Designing a minibinder against a CdiI immunity protein domain

An arginine stands out on this part of the target, a positive charge among tyrosines and a spread of acidic side chains. The target is a CdiI immunity protein domain-containing protein from Actinomycetes, and the binder is a helical miniprotein of 94 residues. Every structure and effect described here comes from computational prediction, with nothing measured.

Target sequence: MANIDSDGQLVYLARAYFHQDYDLEAPTPIDVVHTFRDDEPPADVELLKEELRSVVASHPSEDELALLWLKEADAAYDPRDDGLTMTEWFRQMLGALSQATG

Starting binder sequence: SKEKAEEELEKLKNMVEDLEELLEEIEKSPPEEREEELKIARRKLNFFWLKLSSLERYEEKNGIPSPDVVDEIEKLEERAKEVKERLKELKRQQ

Folding the sequences together gives this model.
């Protein structure tokens, strides 16, 4: 079962970017992740990518990911409201962070 | 404890006030000098959201928050939303 680093970038993303009014950050949830990629230091973007890779590599269940994202990291956005599985959401975030801006 | 929650609430109030003052300074700065200040303001706003989430999590785990604390948090959230909108407009003007 994946453990979240409370001082890590995933918690920072969840709490600072996906706070209760996250729709003010960008037009879509994945665009909020693009904003993190564009605005944060590249080293921190790489740290987030490694955290996400570690989570995905642990083969978590949907319930484990929901607990991690919604309860432990305290994100206000629930991807399942958009018809995504939690696994699809975590992979979308990793994909978005891996896209170059230039 | 109630005293700890009130201390953190006071810190949040100071953070929003500092953000509001920084935005006024940014608005007076030449556009070409705003980029660094806008990054500082965005990081301060991000830290505000991080600390707010920590306070809300603390209150959920340690008891029912008082109505007064809830009201103050909602007011701070509204002020922070206004700061966010002002930051977006200033960034667009660059």
């Amino acid at each position: 079962m994946a453990n979240i680093d409370s001082d890590g970038q995933l918690v920072y993303l969840a709490r600072a970017y996906f706070h209760q009014d996250y729709d003010l950050e960008a037009p879509t949830p994945i665009d909020v992740v693009h904003t993190f990629r564009d605005d944060e230091p590249p080293a921190d973007v790489e740290l987030l990518k490694e955290e996400l890779r570690s989570v995905v590599a642990s083969h978590p269940s949907e319930d484990e990911l929901a607990l991690l994202w919604l309860k432990e990291a305290d994100a206000a956005y629930d991807p399942r409201d958009d018809g995504l599985t939690m696994t699809e959401w975590f992979r979308q975030m990793l994909g978005a962070l891996s896209q170059a801006t230039g | 404890s109630k005293e700890k929650a009130e201390e953190e609430l006071e810190k949040l109030k100071n953070m929003v006030e500092d953000l509001e003052e920084l935005l006024e300074e940014i608005e007076k700065s030449p556009p070409e000098e705003r980029e660094e200040e806008l990054k500082i303001a965005r990081r301060k706003l991000n830290f505000f959201w991080l600390k707010l989430s920590s306070l809300e999590r603390y209150e959920e785990k340690n008891g029912i928050p008082s109505p007064d604390v809830v009201d103050e948090i909602e007011k701070l959230e509204e002020r922070a939303k206004e700061v966010k909108e002002r930051l977006k407009e200033l960034k667009r003007q660059q």

The arginine is the target's R15, in a helix with V11, Y12, A16 and Y17. The starting binder cannot be placed against the target with confidence. Each step makes substitutions in the reference, the best binder so far, and is compared with it.

Is N46H, in the binder's second helix, predicted to be a gain-of-affinity substitution? Yes, by a wide margin. The binder now takes up a defined position, with H46 resting against the target's A16 and Y17 and hydrogen bonding to Y17 and E25. Histidine offers a flat ring and polar nitrogens together, which probably suits this partly greasy, partly polar spot. This variant becomes the reference.

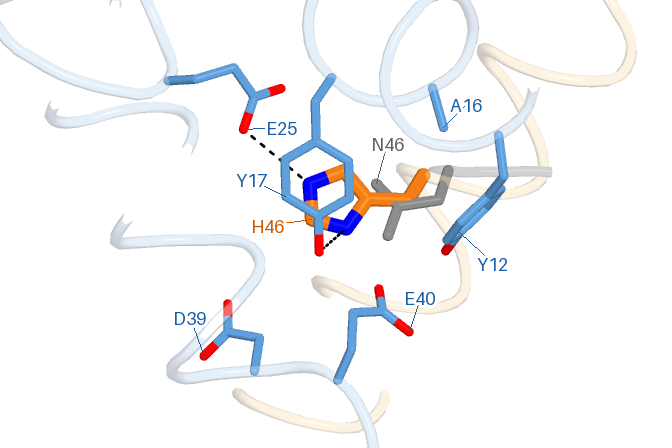
N46H near the target's Y12, A16, Y17, E25, D39 and E40, with the old side chain gray, the new one orange and target residues blue. Dashes in these pictures mark polar contacts in a single prediction; the text goes by what most predictions agree on, which may be fewer bonds.

Where does the K88F variant land relative to the reference? Far below it in the prediction. K88, in the third helix, donates a hydrogen bond to the backbone of the target's L24. Phenylalanine cannot do so and finds no lasting contact, and the binder's K81 also loses its salt bridge to the target's D21. K88 stays.

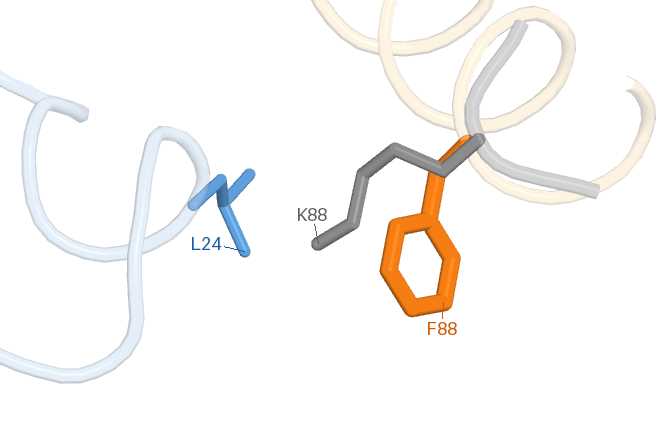
K88F beside the target's L24.

Does K81Q improve predicted binding? No, it makes it much worse. K81, also in the third helix, lies against the target's D21 and L24 and pairs its charge with D21. Neutral glutamine keeps only the L24 contact, which suggests that the charge matters. The lysine is retained.

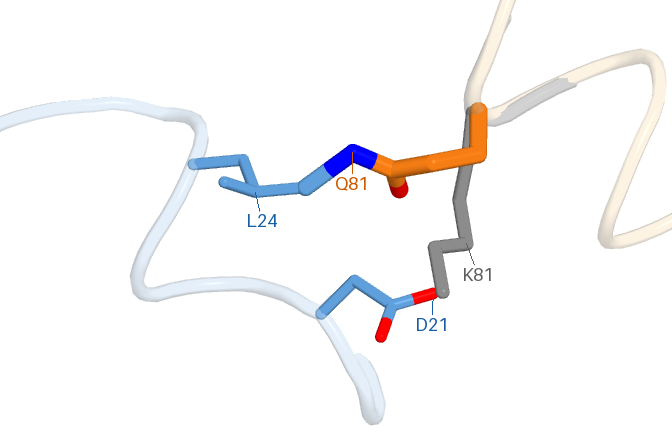
K81Q with the target's D21 and L24.

Does K81L weaken or strengthen modelled binding? It weakens it sharply. Leucine touches the target's D21 but cannot form the salt bridge, and both it and the binder's K84 lose touch with the target's L24. With polar and greasy replacements both faring badly, the long, charged lysine seems the better fit, and it stays.

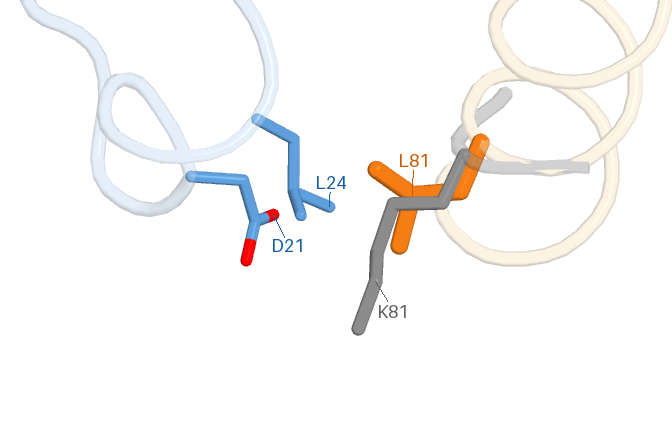
K81L with the target's D21 and L24.

Is L50F expected to raise affinity? Yes. L50, in the second helix, touches the target's Y12 and R15, and the larger ring keeps both while reaching A16, plausibly covering this helix more fully. The binder's F47 backbone gains a hydrogen bond to Y12, and its S53 trades one with the target's D74 for one with the R15 backbone. The K81 salt bridge drops out, so that bond alone does not decide an outcome. L50F joins the reference.

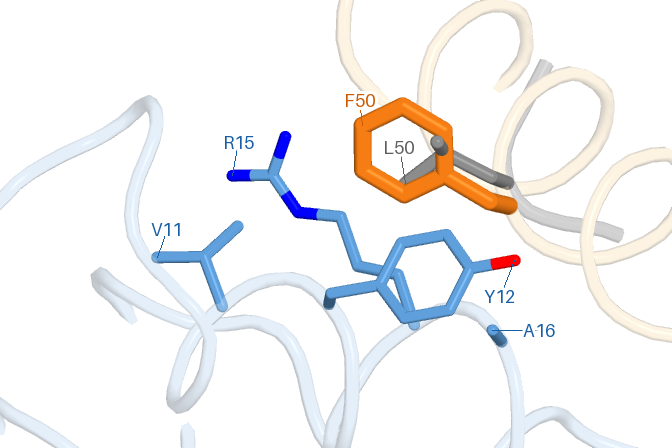
L50F with the target's V11, Y12, R15 and A16.

Where does R42K land in the prediction? Below the reference. Either side chain at this second-helix position forms a salt bridge with the target's D39. With lysine, however, the binder's K39 loses contact with D39, its R43 leaves the target's P41, and the F47 backbone bond to Y12 disappears. Arginine's broader head may hold this region in place better, and R42 is kept.

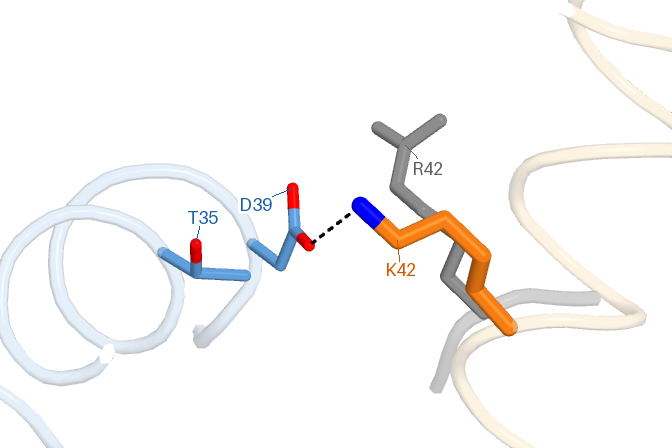
R42K near the target's T35 and D39.

Does R57L improve computed binding? No, it is roughly neutral. R57, in the second helix, hydrogen bonds to the backbone of the target's K71 and touches E72, but sits near the like charge of R15. Leucine gives up all of this and leans on the target's D74. Lost attraction and relieved repulsion may cancel, and the reference is unchanged.

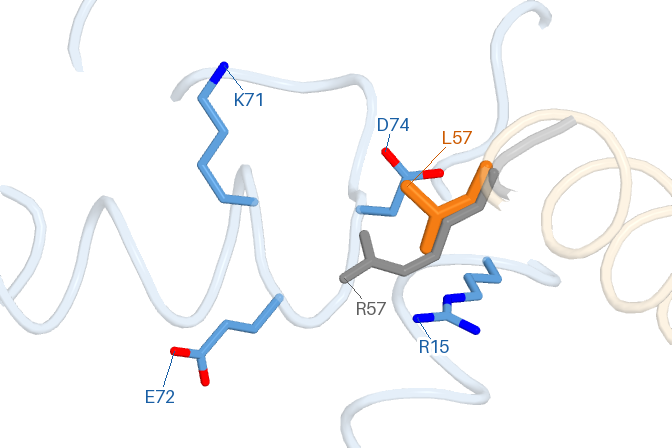
R57L with the target's R15, K71, E72 and D74.

Does E85T weaken or strengthen predicted binding? Neither, it holds steady. E85, in the third helix, only grazes the target's L24, and threonine makes no lasting contact, so little seems to be at stake. A new salt bridge between the binder's R57 and the target's D74 brings no evident benefit. E85 remains.

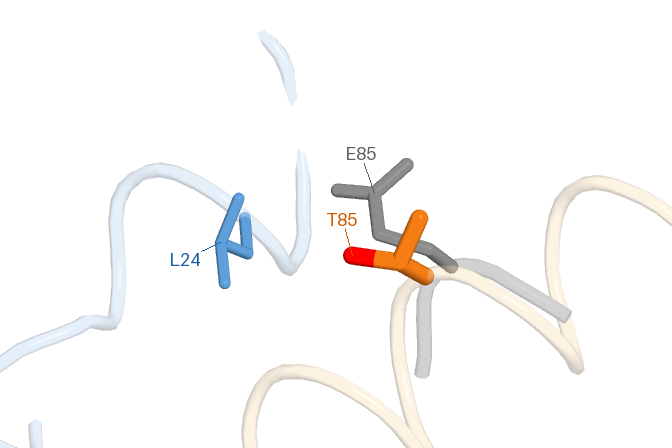
E85T near the target's L24.

Is S53D a gain-of-affinity substitution? No, predicted affinity is about the same. In the second helix, aspartate replaces serine's hydrogen bond to the target's R15 backbone with a salt bridge to its side chain, but also sits near the target's negative D74. The binder's R57 shifts from K71 to pair with D74, and its S54 stops bonding to R15. These exchanges appear to balance, and S53 stays.

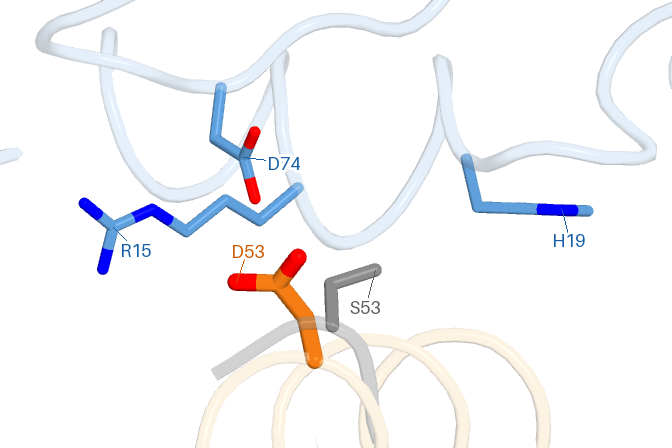
S53D with the target's R15, H19 and D74.

Where does a variant with R42K, H46K, S53T and R57M land? Far below the reference in the model. K46 forms a salt bridge with the target's E25 but loses histidine's A16 contact and hydrogen bond to Y17. T53 keeps the bond to the R15 backbone, while M57 lies against R15 and D74 and gives up the K71 bond. K42 still pairs with D39, with the same neighboring losses as before. R42K is unfavorable alone, but the others' shares cannot be separated. None is kept.

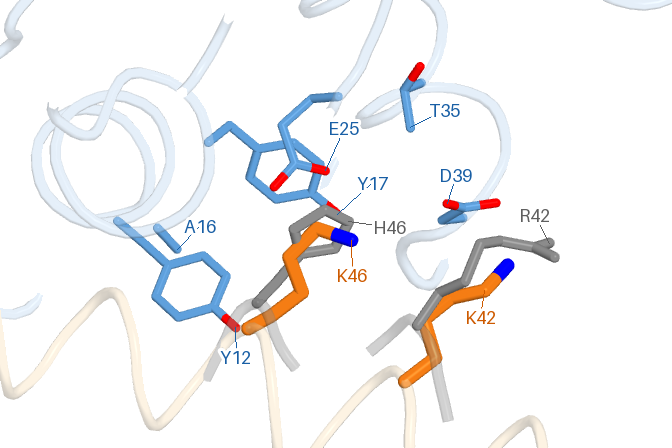
H46K and R42K with the target's Y12, A16, Y17, E25, T35 and D39.

Does R43L improve predicted binding? No, it makes little difference. R43, in the second helix, touches the target's D39 and P41, and leucine keeps only D39. The binder's S53 also loses its bond to the R15 backbone. A positive charge at position 43 seems dispensable here, though the reference keeps it.

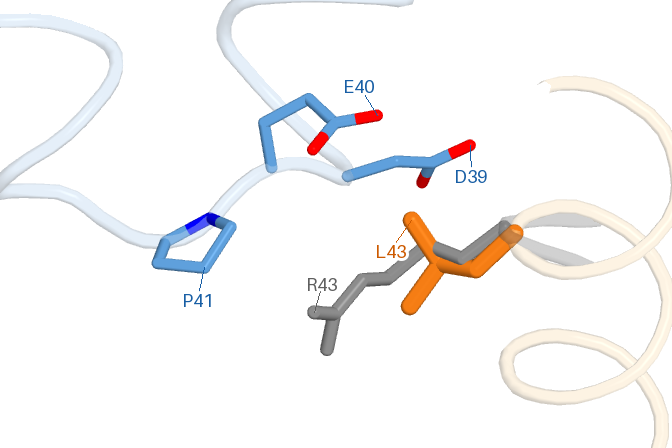
R43L with the target's D39, E40 and P41.

Does S54T weaken or strengthen computed binding? Neither. Both side chains offer a hydroxyl from the second helix to the target's R15, which likely explains the tie, although the neighboring S53 again loses its hydrogen bond. The reference stands.

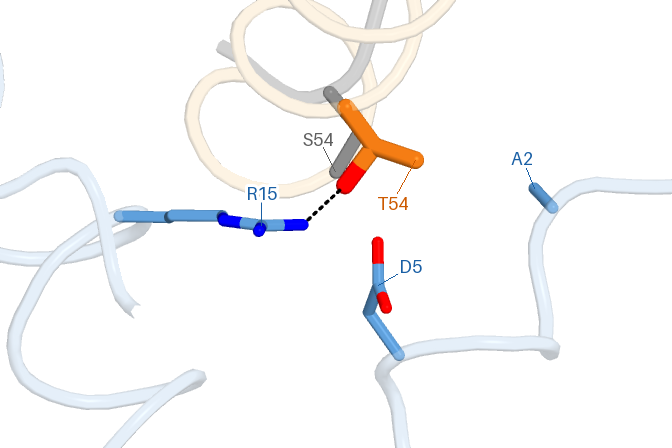
S54T near the target's A2, D5 and R15.

Do W49Y, F50Q, S53Y and R57N together raise predicted affinity? No, it falls steeply, and the binder can no longer be placed reliably. In the reference, W49 covers the target's A16, H19 and D21, with F50 alongside and S53 and R57 near R15. Shrinking one ring, making another position polar and putting bulk at 53 could each disturb this face, but no single substitution can be blamed. All are dropped.

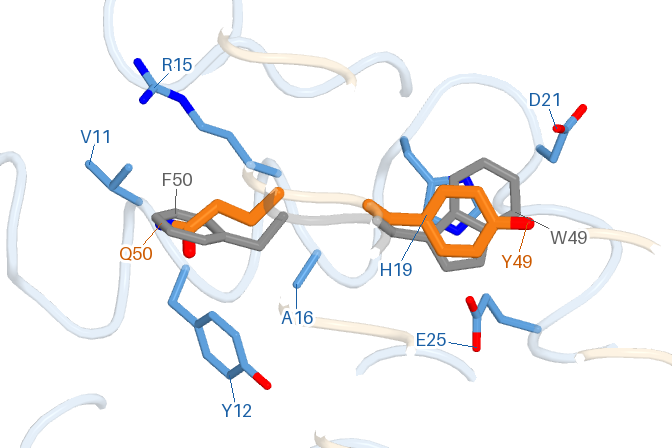
W49Y and F50Q with the target's V11, Y12, R15, A16, H19, D21 and E25.

Where does R43Y land in the prediction? Below the reference. Tyrosine touches the target's E40 in place of D39 and P41, and the binder's K39 loses its D39 contact. Since leucine is tolerated here, the bulky ring is a likelier cause than the missing charge. R43 stays.

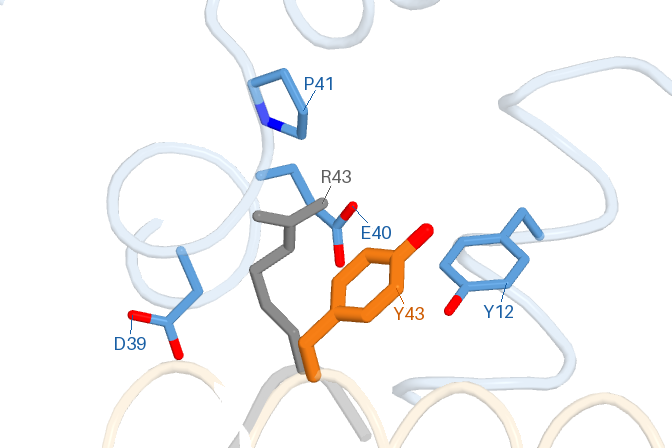
R43Y with the target's Y12, D39, E40 and P41.

Do K39L, F47A, S54T and E77R together improve modelled binding? Yes. In the third helix, E77 only brushes the target's Q20 and D21, whereas R77 lies against Q20 and hydrogen bonds to it, and its charge may suit this acidic loop better. The binder's L39 still touches the target's D39, and T54 still bonds to R15. A47 gives up the ring's contact with Y12 but keeps the backbone bond. The binder's R42 and R43 gain contacts with D39, and its F50 reaches the target's V11. S54T is neutral alone and the others are not tested singly, so credit belongs to the set, which enters the reference.

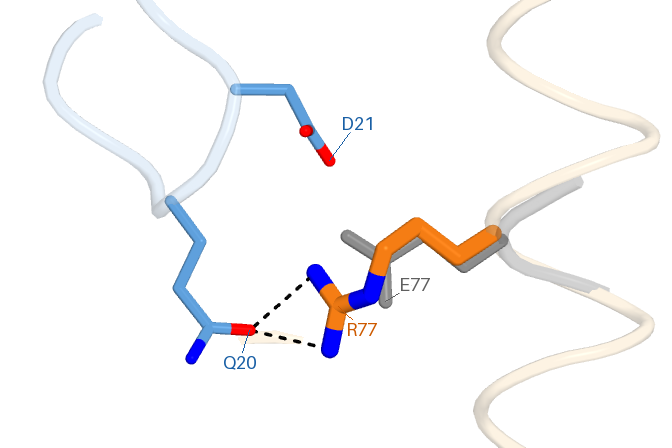
E77R with the target's Q20 and D21.

Does K84L weaken or strengthen predicted binding? Neither. K84, in the third helix, touches the target's L24 and forms a salt bridge with E25. Leucine touches both without the charge, so nonpolar contact may make up for the lost bridge. K84 remains.

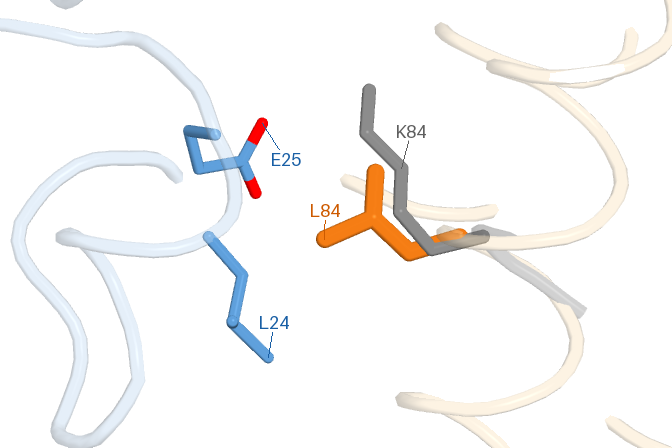
K84L with the target's L24 and E25.

The best design carries K39L, N46H, F47A, L50F, S54T and E77R. It has a confidently modelled interface and is predicted to bind far better than the start.

Final binder sequence: SKEKAEEELEKLKNMVEDLEELLEEIEKSPPEEREEELLIARRKLHAFWFKLSTLERYEEKNGIPSPDVVDEIEKLRERAKEVKERLKELKRQQ

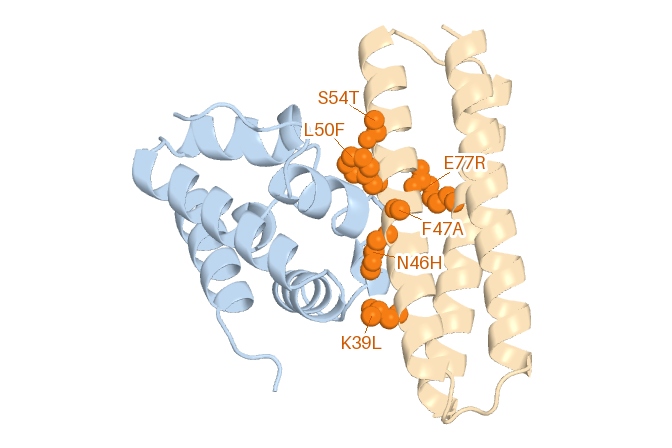
The final complex, with the target pale blue, the binder pale orange and side chains that differ from the start as orange spheres.

The predictions favor a binder that lays rings against the target's helix from V11 to Y17: histidine at 46 for its hydrogen bonds to Y17 and E25, phenylalanine at 50, and probably tryptophan at 49, which is only changed in a group. Around these, they favor long positive side chains, with arginine at 42 for the target's D39, lysine at 81 for D21 and lysine at 88 for the L24 backbone. Arginine at 77, facing Q20, has support only as part of a set.

Small polar side chains at binder positions 53 and 54 suit the target's R15, and positions 57, 84 and 85 tolerate the single substitutions tried. The predictions argue against neutral replacements at 81, an aromatic ring at 43 or 88, lysine in place of arginine at 42, and remaking the face from 49 to 57 all at once.